Biochemist: The target is a redoxin domain-containing protein from Bdellovibrionota: MPRMLVILFLLGAIASCNSAPEITINKESTTPGTHLFAGDKRVELYKGSVAIGDNLNDLLEQKMGQRPIKEITVVNIVPSIDTKVCEAQTHLLGESKKLKSSIAKITISRDLPMAQSRFAREAKLENITYLSDYKTGDFGKSTGLMMKGSELLARGVIVTDAKGIIKYIQIVTNVYHLPDMDRAFNFANKLKK

The starting design is a 63-residue minibinder: MPFRSEEDRRLARELKRRLKAGRGKEDPEAVLLRVLAENGISEDEFYTFQRRNGFFRHFLRYA

The predicted pose of the binder on its target:
């Protein structure tokens, strides 16, 4: 067999070795305060709203007593940090080689602070600021980002300017899908202070 | 998600009871840590319990 056929066969074998279950990347967005899906199951969101133009710093201050945004920031919204898709989304944010070093990284969930701290240490993702809506859920409810029933936040990605004004938002239409993190990162890199 | 053992079900029932009793009065993390200490359960053991049973969804309903 010619050497060229052996090379093509090896390249095919290398591609097939990447067989870990692939997480679908969601290209769409639902509207906060409406609904999304968990697989085929319709899931209602608490009535509330958050949109481009809102000040995320003000929302976090009012609902969680935090005013963390001081730079252009990429903010992950995740249901539970210790689940497969949440872990993948958090690694994508924390390990991004595409984001400018000046862009801050936040992950918001309803996990206990002790669970977030343990995750950050074990995953070596301590370069992310972790915030939790665990006490009241008022952030998730008022923004329309909380799922009824599970009482977990939906999944999404937000980009803010240095003042905390939301410039980009994607909330996935299926909670088992990843947000389009590459699109969010490209947007954040092009955003002017 | 159903709990895997009677021991896990017992811990979940006690946590539910204590979290409901403290609702609106106490930090739910402080309640949790106190229950774990009273039962001689380390944070590592609770973390394993949480992963094994999916308890976190139940926790949020009761806090």
């Amino acid at each position: 067999m010619p050497r060229m056929l052996v090379i093509l066969f090896l390249l095919g074998a290398i591609a097939s070795c990447n067989s870990a279950p692939e997480i679908t990347i969601n290209k769409e967005s639902t509207t906060p305060g409406t609904h999304l899906f968990a697989g085929d199951k319709r899931v209602e969101l608490y009535k509330g709203s958050v949109a481009i133009g809102d000040n995320l710093n003000d929302l976090l201050e009012q609902k969680m007593g935090q005013r963390p945004i001081k730079e252009i920031t990429v903010v992950n919204i995740v249901p539970s940090i210790d689940t497969k898709v949440c872990e993948a989304q958090t690694h994508l944010l924390g390990e991004s080689k595409k984001l400018k070093s000046s862009i801050a990284k936040i992950t918001i969930s309803r996990d206990l602070p002790m669970a977030q701290s343990r995750f950050a240490r074990e995953a070596k993702l301590e370069n992310i600021t972790y915030l939790s809506d665990y006490k009241t859920g008022d952030f998730g409810k008022s923004t329309g980002l909380m799922m009824k029933g599970s009482e977990l936040l939906a999944r999404g990605v937000i980009v803010t300017d240095a003042k905390g004004i939301i410039k980009y938002i994607q909330i996935v239409t299926n909670v088992y899908h990843l947000p389009d993190m590459d699109r969010a990162f490209n947007f954040a890199n092009k955003l002017k202070k | 998600m159903p709990f895997r053992s009677e021991e896990d079900r017992r811990l979940a029932r006690e946590l539910k009871r204590r979290l409901k009793a403290g609702r609106g009065k106490e930090d739910p993390e402080a309640v949790l840590l106190r229950v774990l200490a009273e039962n001689g359960i380390s944070e590592d053991e609770f973390y394993t319990f949480q992963r094994r049973n999916g308890f976190f969804r139940h926790f949020l309903r009761y806090a």

Where do they meet?

Structural biologist: The binder covers the target's Leu112, Pro113, Met114 and Tyr134, a largely hydrophobic patch bordered by charged residues such as Arg118 and Lys135, and reaches its Gly149 to Leu152 loop. All structures and binding changes here are computed, and none has been confirmed by measurement.

Biochemist: Round one combines E29A, A30D, N39H and F56P. What do the original residues touch?

Structural biologist: In helix 2, Glu29 lies against target Pro113, Met114 and Tyr134 and hydrogen-bonds to the Met114 backbone. Phe56, in helix 4, meets target Ser80, Arg110, Asp111 and Leu152. Ala30 and Asn39 make no lasting contact. The variant underperforms in silico and is dropped. It has no reliable pose, and no single mutation can be blamed.

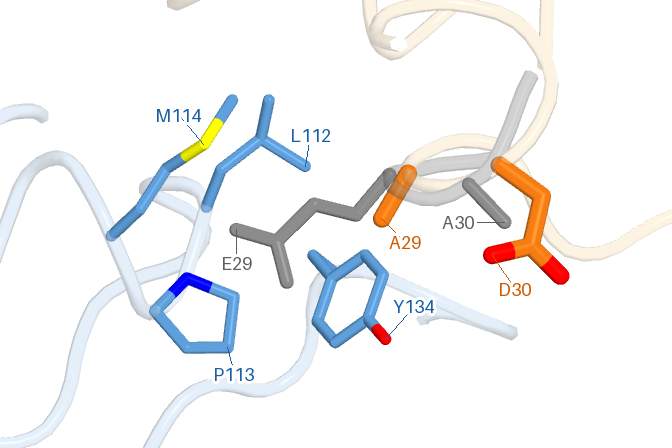
E29A and A30D near target Leu112, Pro113, Met114 and Tyr134, with old side chains gray, new ones orange and target residues blue. Each close-up shows one of several predicted models, with close polar atoms joined by dashes; the description keeps to bonds found in a majority of the models.

Biochemist: What about E43N?

Structural biologist: Glu43, in helix 3, rests on target Met114. Asparagine makes a poorer predicted binder, so glutamate stays. The pose is uncertain, but the longer side chain or its charge may matter.

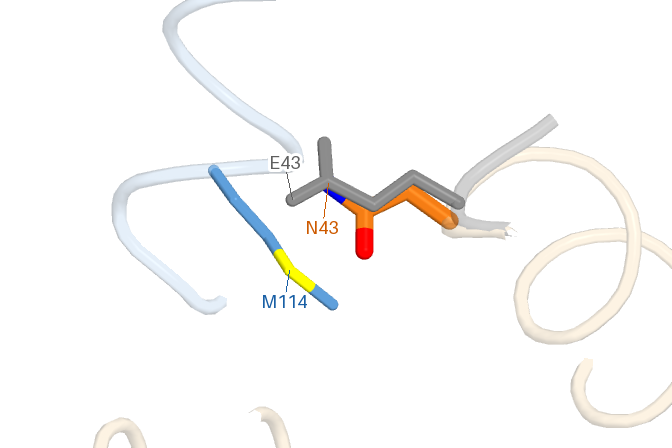
E43N beside target Met114.

Biochemist: And E29A alone?

Structural biologist: That removes the glutamate that hydrogen-bonds to target Met114. Predicted binding is about unchanged, and the starting design stays. Alanine keeps only the target Tyr134 contact, while binder Arg57 picks up target Ser150. The hydrogen bond seems dispensable, and E29A alone does not explain round one.

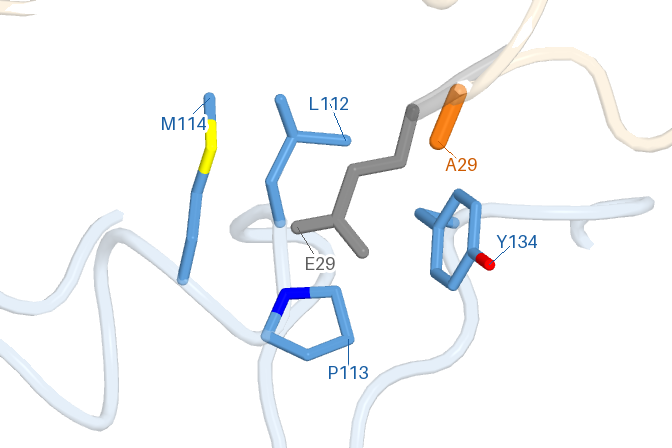
E29A near target Pro113, Met114 and Tyr134.

Biochemist: Next is L32V.

Structural biologist: Leu32, in helix 2, only grazes target Leu112 and Met114. Valine outperforms it in silico, giving a new best design so far. It settles against target Leu112, so the shorter hydrophobic side chain probably fits more snugly.

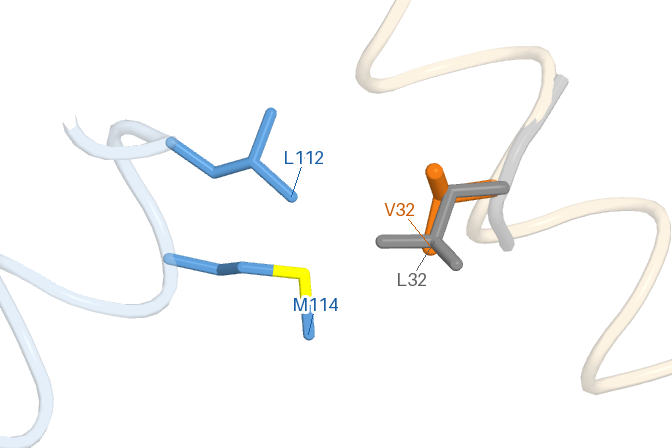
L32V beside target Leu112 and Met114.

Biochemist: What happens with P28G, D44N, F56Y and R57N?

Structural biologist: Pro28 sits on target Tyr134 and Lys135, and Asp44 forms a salt bridge with target Arg118. Phe56 now meets the target's Asp111, Leu112 and Tyr134, and Arg57 its Leu152. The set is predicted to diminish binding sharply and is discarded. No dependable pose emerges. Losing proline's rigidity or the salt bridge could contribute, but the effects cannot be separated.

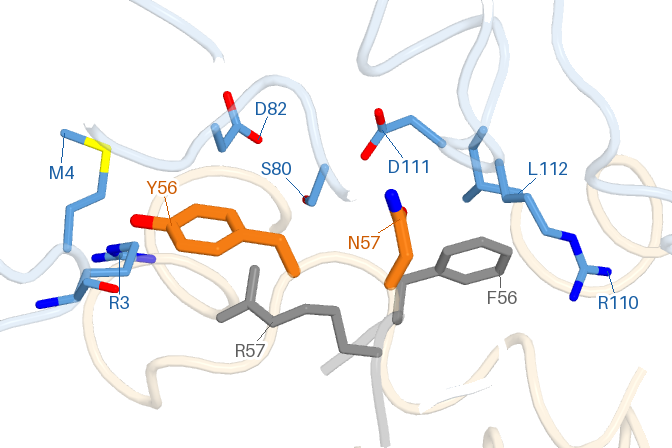
F56Y and R57N, overlaid on the earlier pose, near target Arg110, Asp111 and Leu112.

Biochemist: How does F46I fare?

Structural biologist: Phe46, in helix 3, just brushes target Leu112 and Met114. Isoleucine underperforms in silico and is not kept. Its placement is uncertain, and such faint original contacts explain little. The ring may support the binder's own core.

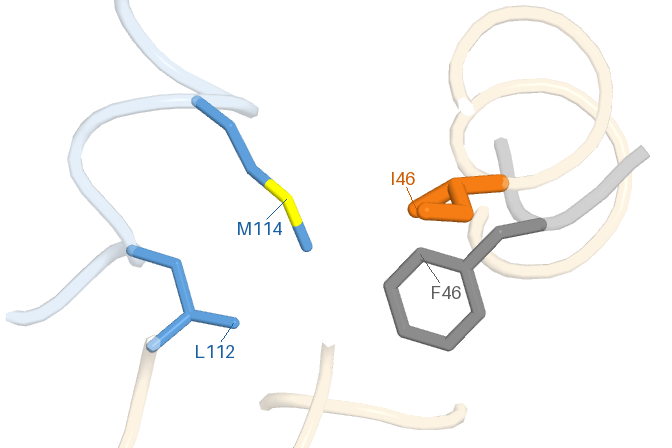
F46I beside target Leu112 and Met114.

Biochemist: And V32K with R61L?

Structural biologist: Val32 touches target Leu112. Arg61, in helix 4, hydrogen-bonds to the target's Gly149 backbone and leans on its Glu151. This is a much poorer predicted binder, so both are dropped. There is no trustworthy pose. A charge against a hydrophobic patch could be costly, as could losing the hydrogen bond.

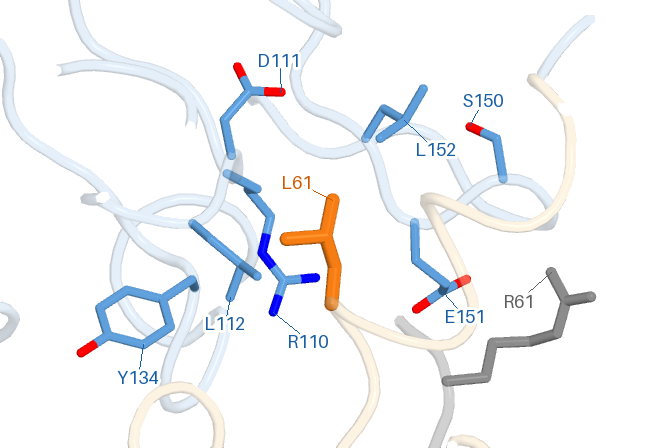
R61L, overlaid on the earlier pose, near target Ser150, Glu151 and Leu152.

Biochemist: Now take D27M and R52W.

Structural biologist: Asp27, in a loop, touches and hydrogen-bonds to target Tyr134 and pairs with target Lys135. Arg52 has no regular partner on the target. The pair underperforms badly in silico and is set aside. The pose is unresolved. Methionine cannot replace aspartate's polar interactions, though tryptophan may also contribute.

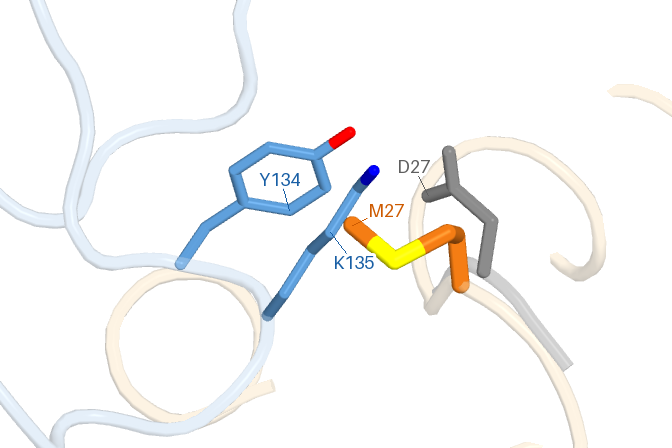
D27M, overlaid on the earlier pose, beside target Tyr134 and Lys135.

Biochemist: What does Y47I do?

Structural biologist: Tyr47, in helix 3, lies against target Arg118. The variant performs about equally in silico, so tyrosine stays. Isoleucine contacts target Ala115 and Arg118, suggesting that the ring is optional. Added packing may be offset as binder Asp44 nears the like-charged target Glu122 and binder Asp27 loses its salt bridge.

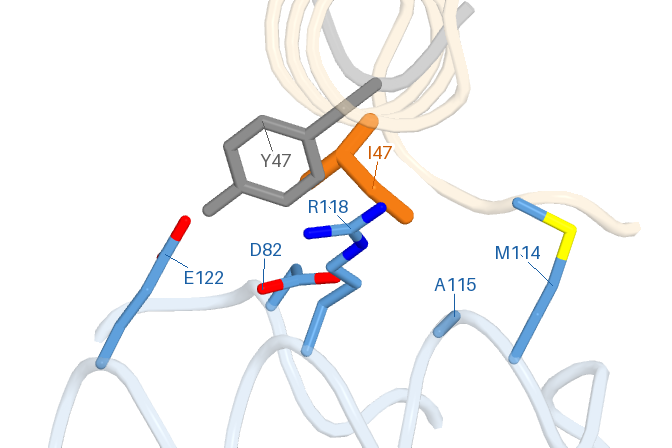
Y47I near target Ala115, Arg118 and Glu122.

Biochemist: And F46L together with R51I?

Structural biologist: Phe46 skims target Leu112 and Met114, while Arg51, also in helix 3, forms a salt bridge with target Asp82. Together they are predicted to diminish binding greatly, and neither is kept. The model cannot place the binder with confidence. Losing the ring, the charge pair or both could be responsible.

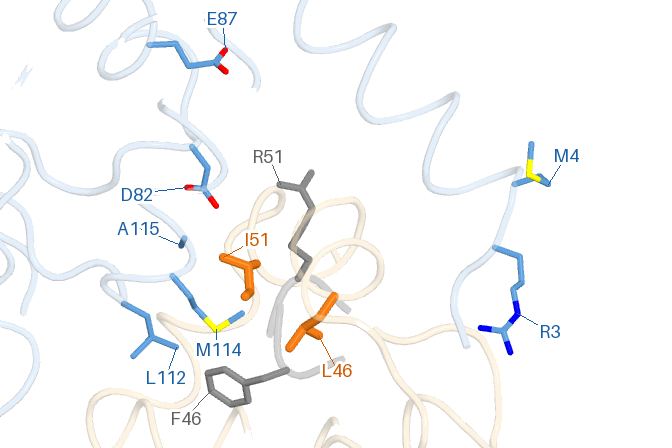
R51I and F46L near target Asp82, Glu87, Leu112 and Met114.

Biochemist: Then comes F56L.

Structural biologist: Phe56 rests on target Asp111, Leu112 and Tyr134. Leucine gives a better predicted binder and is carried forward. It meets target Ser80, Arg110, Asp111 and Leu152, while binder Glu29 and Phe46 gain contact with target Leu112. A smaller, flexible side chain may let its neighbours settle closer.

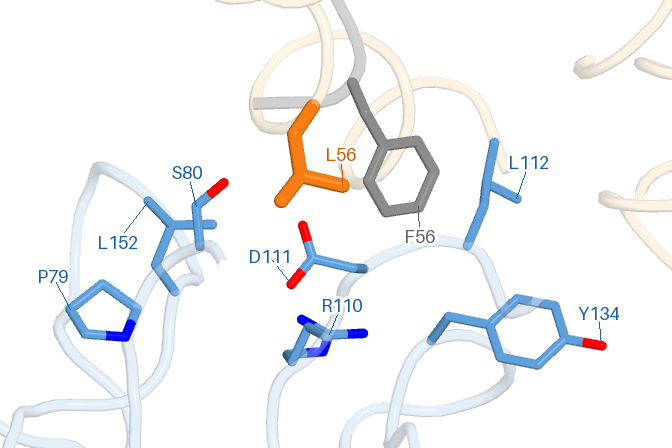
F56L among target Ser80, Arg110, Asp111 and Leu152.

Biochemist: What about E29I with Y47F?

Structural biologist: Glu29 spans target Leu112 to Met114 and Tyr134, with its hydrogen bond to the Met114 backbone. Tyr47 touches target Asp82 and Arg118. The variant is a far poorer predicted binder and is discarded. Isoleucine loses target Met114, and phenylalanine shifts to the target's Met114, Ala115 and Arg118. Binder Val32 leaves target Leu112, and binder Arg51 loses its bonds to target Asp82 and Glu87 and approaches the positive target Arg118. Since both positions tolerated other substitutions, this wider rearrangement may be the cause.

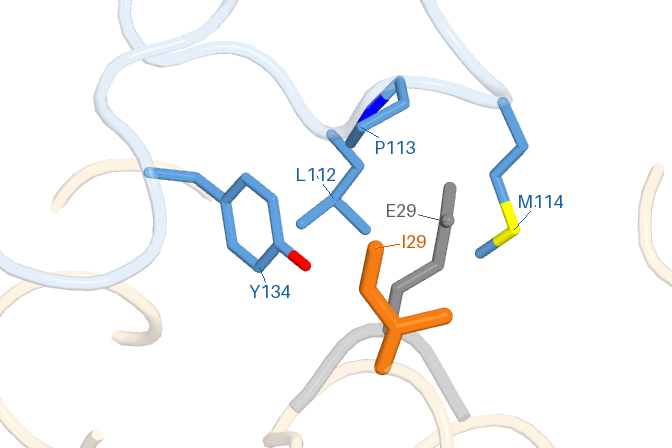
E29I near target Leu112, Pro113, Met114 and Tyr134.

Biochemist: How do A12L and R61K turn out?

Structural biologist: Ala12, in helix 1, has no stable target contact, and Arg61 hydrogen-bonds to the target's Gly149 backbone. The pair is predicted to boost binding and joins the best design so far. Leu12 still makes no lasting contact, lysine only grazes target Gly149, and binder Leu36 gains target Met114 as other contacts lapse. That hydrogen bond appears unnecessary, but the contacts do not clearly explain the gain.

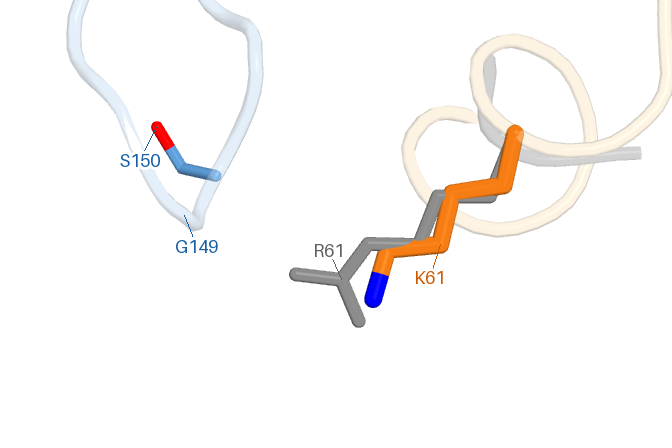
R61K beside target Gly149 and Ser150.

Biochemist: And L33Y?

Structural biologist: Leu33, in helix 2, sits against target Met114. Tyrosine underperforms by a wide margin in silico, so leucine stays. The ring still touches Met114, as binder Glu29 and Val32 now do, but binder Leu36, Glu43 and Phe46 lose their contacts with target Met114, Arg118 and Leu112, respectively. Its bulk probably pushes helix 3 out of place.

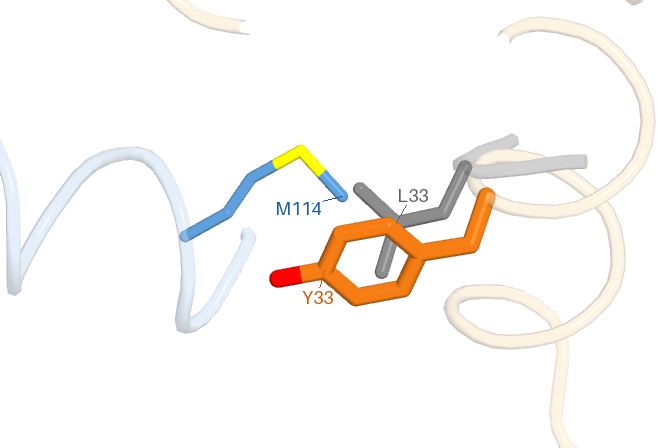
L33Y beside target Met114.

Biochemist: What follows from F3M, K16L, A30E and L60P?

Structural biologist: Only Leu60, in helix 4, has a steady target contact, with Arg110. The combination outperforms the best design so far in silico and replaces it. Proline lies against target Glu151 and Leu152, while the other new residues make no steady contact. Binder Asp27 regains its salt bridge and Val32 its packing on target Leu112, though some contacts lapse elsewhere. Proline may suit the helix end, but no single mutation can take the credit.

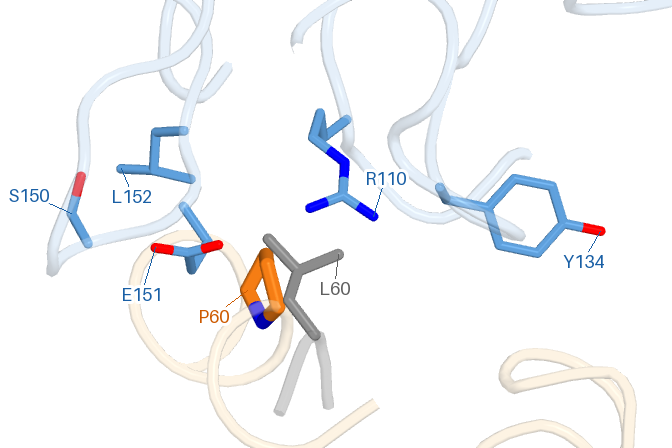
L60P near target Arg110, Glu151 and Leu152.

Biochemist: And D27S?

Structural biologist: Asp27 hydrogen-bonds to target Tyr134 and forms a salt bridge with target Lys135. Serine is predicted to diminish binding steeply, so aspartate stays. No reliable pose is found. Serine is shorter and uncharged, and together with the methionine variant this suggests the position needs a carboxylate.

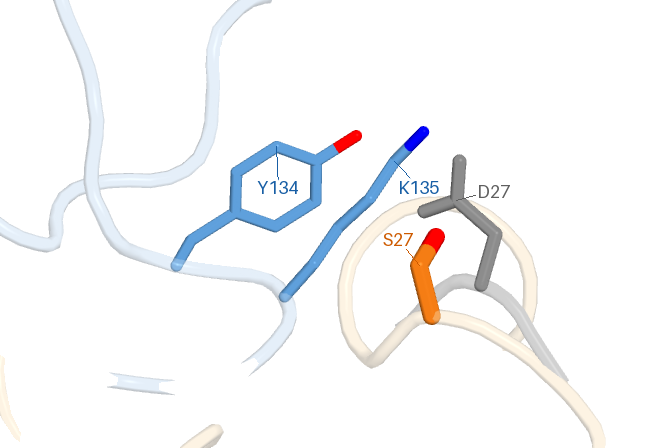
D27S, overlaid on the earlier pose, beside target Tyr134 and Lys135.

Biochemist: Which design is best overall?

Structural biologist: The one carrying F3M, A12L, K16L, A30E, L32V, F56L, L60P and R61K. It is a far better predicted binder than the start, with a confidently modelled interface: MPMRSEEDRRLLRELLRRLKAGRGKEDPEEVVLRVLAENGISEDEFYTFQRRNGFLRHFPKYA

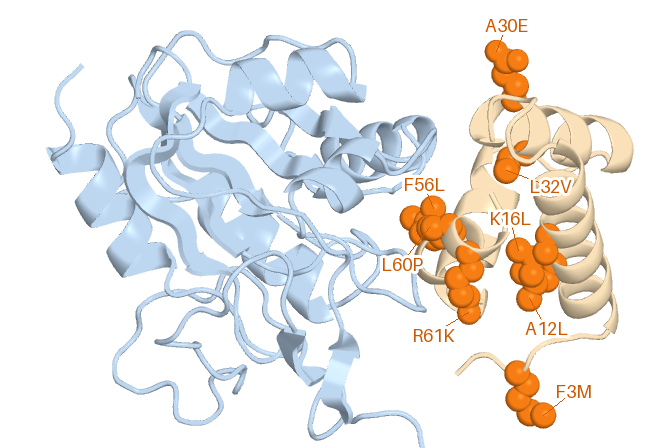
The final complex, with the target pale blue, the binder pale orange and side chains that differ from the start as orange spheres.

Biochemist: So what does this target want from a binder?

Structural biologist: The predictions favor modestly sized hydrophobic side chains at the centre: binder Val32 and Leu56 on target Leu112, and Leu33 on target Met114, supported by Phe46 and Phe59. Around them, they favor binder Asp27 and Pro28 against target Tyr134 and Lys135. The final model also pairs binder Glu43, Asp44 and Arg51 with target Arg121, Arg118 and Glu87, respectively, although Asp44 and Arg51 are only changed alongside other mutations. Binder Pro60 and Lys61 cover the target's Gly149 to Leu152 loop.

Binder positions 29 and 47 tolerate alanine and isoleucine, respectively. The predictions argue against serine at 27, a bulky tyrosine at 33, asparagine at 43 and isoleucine at 46, and, less certainly, against a charge at 32.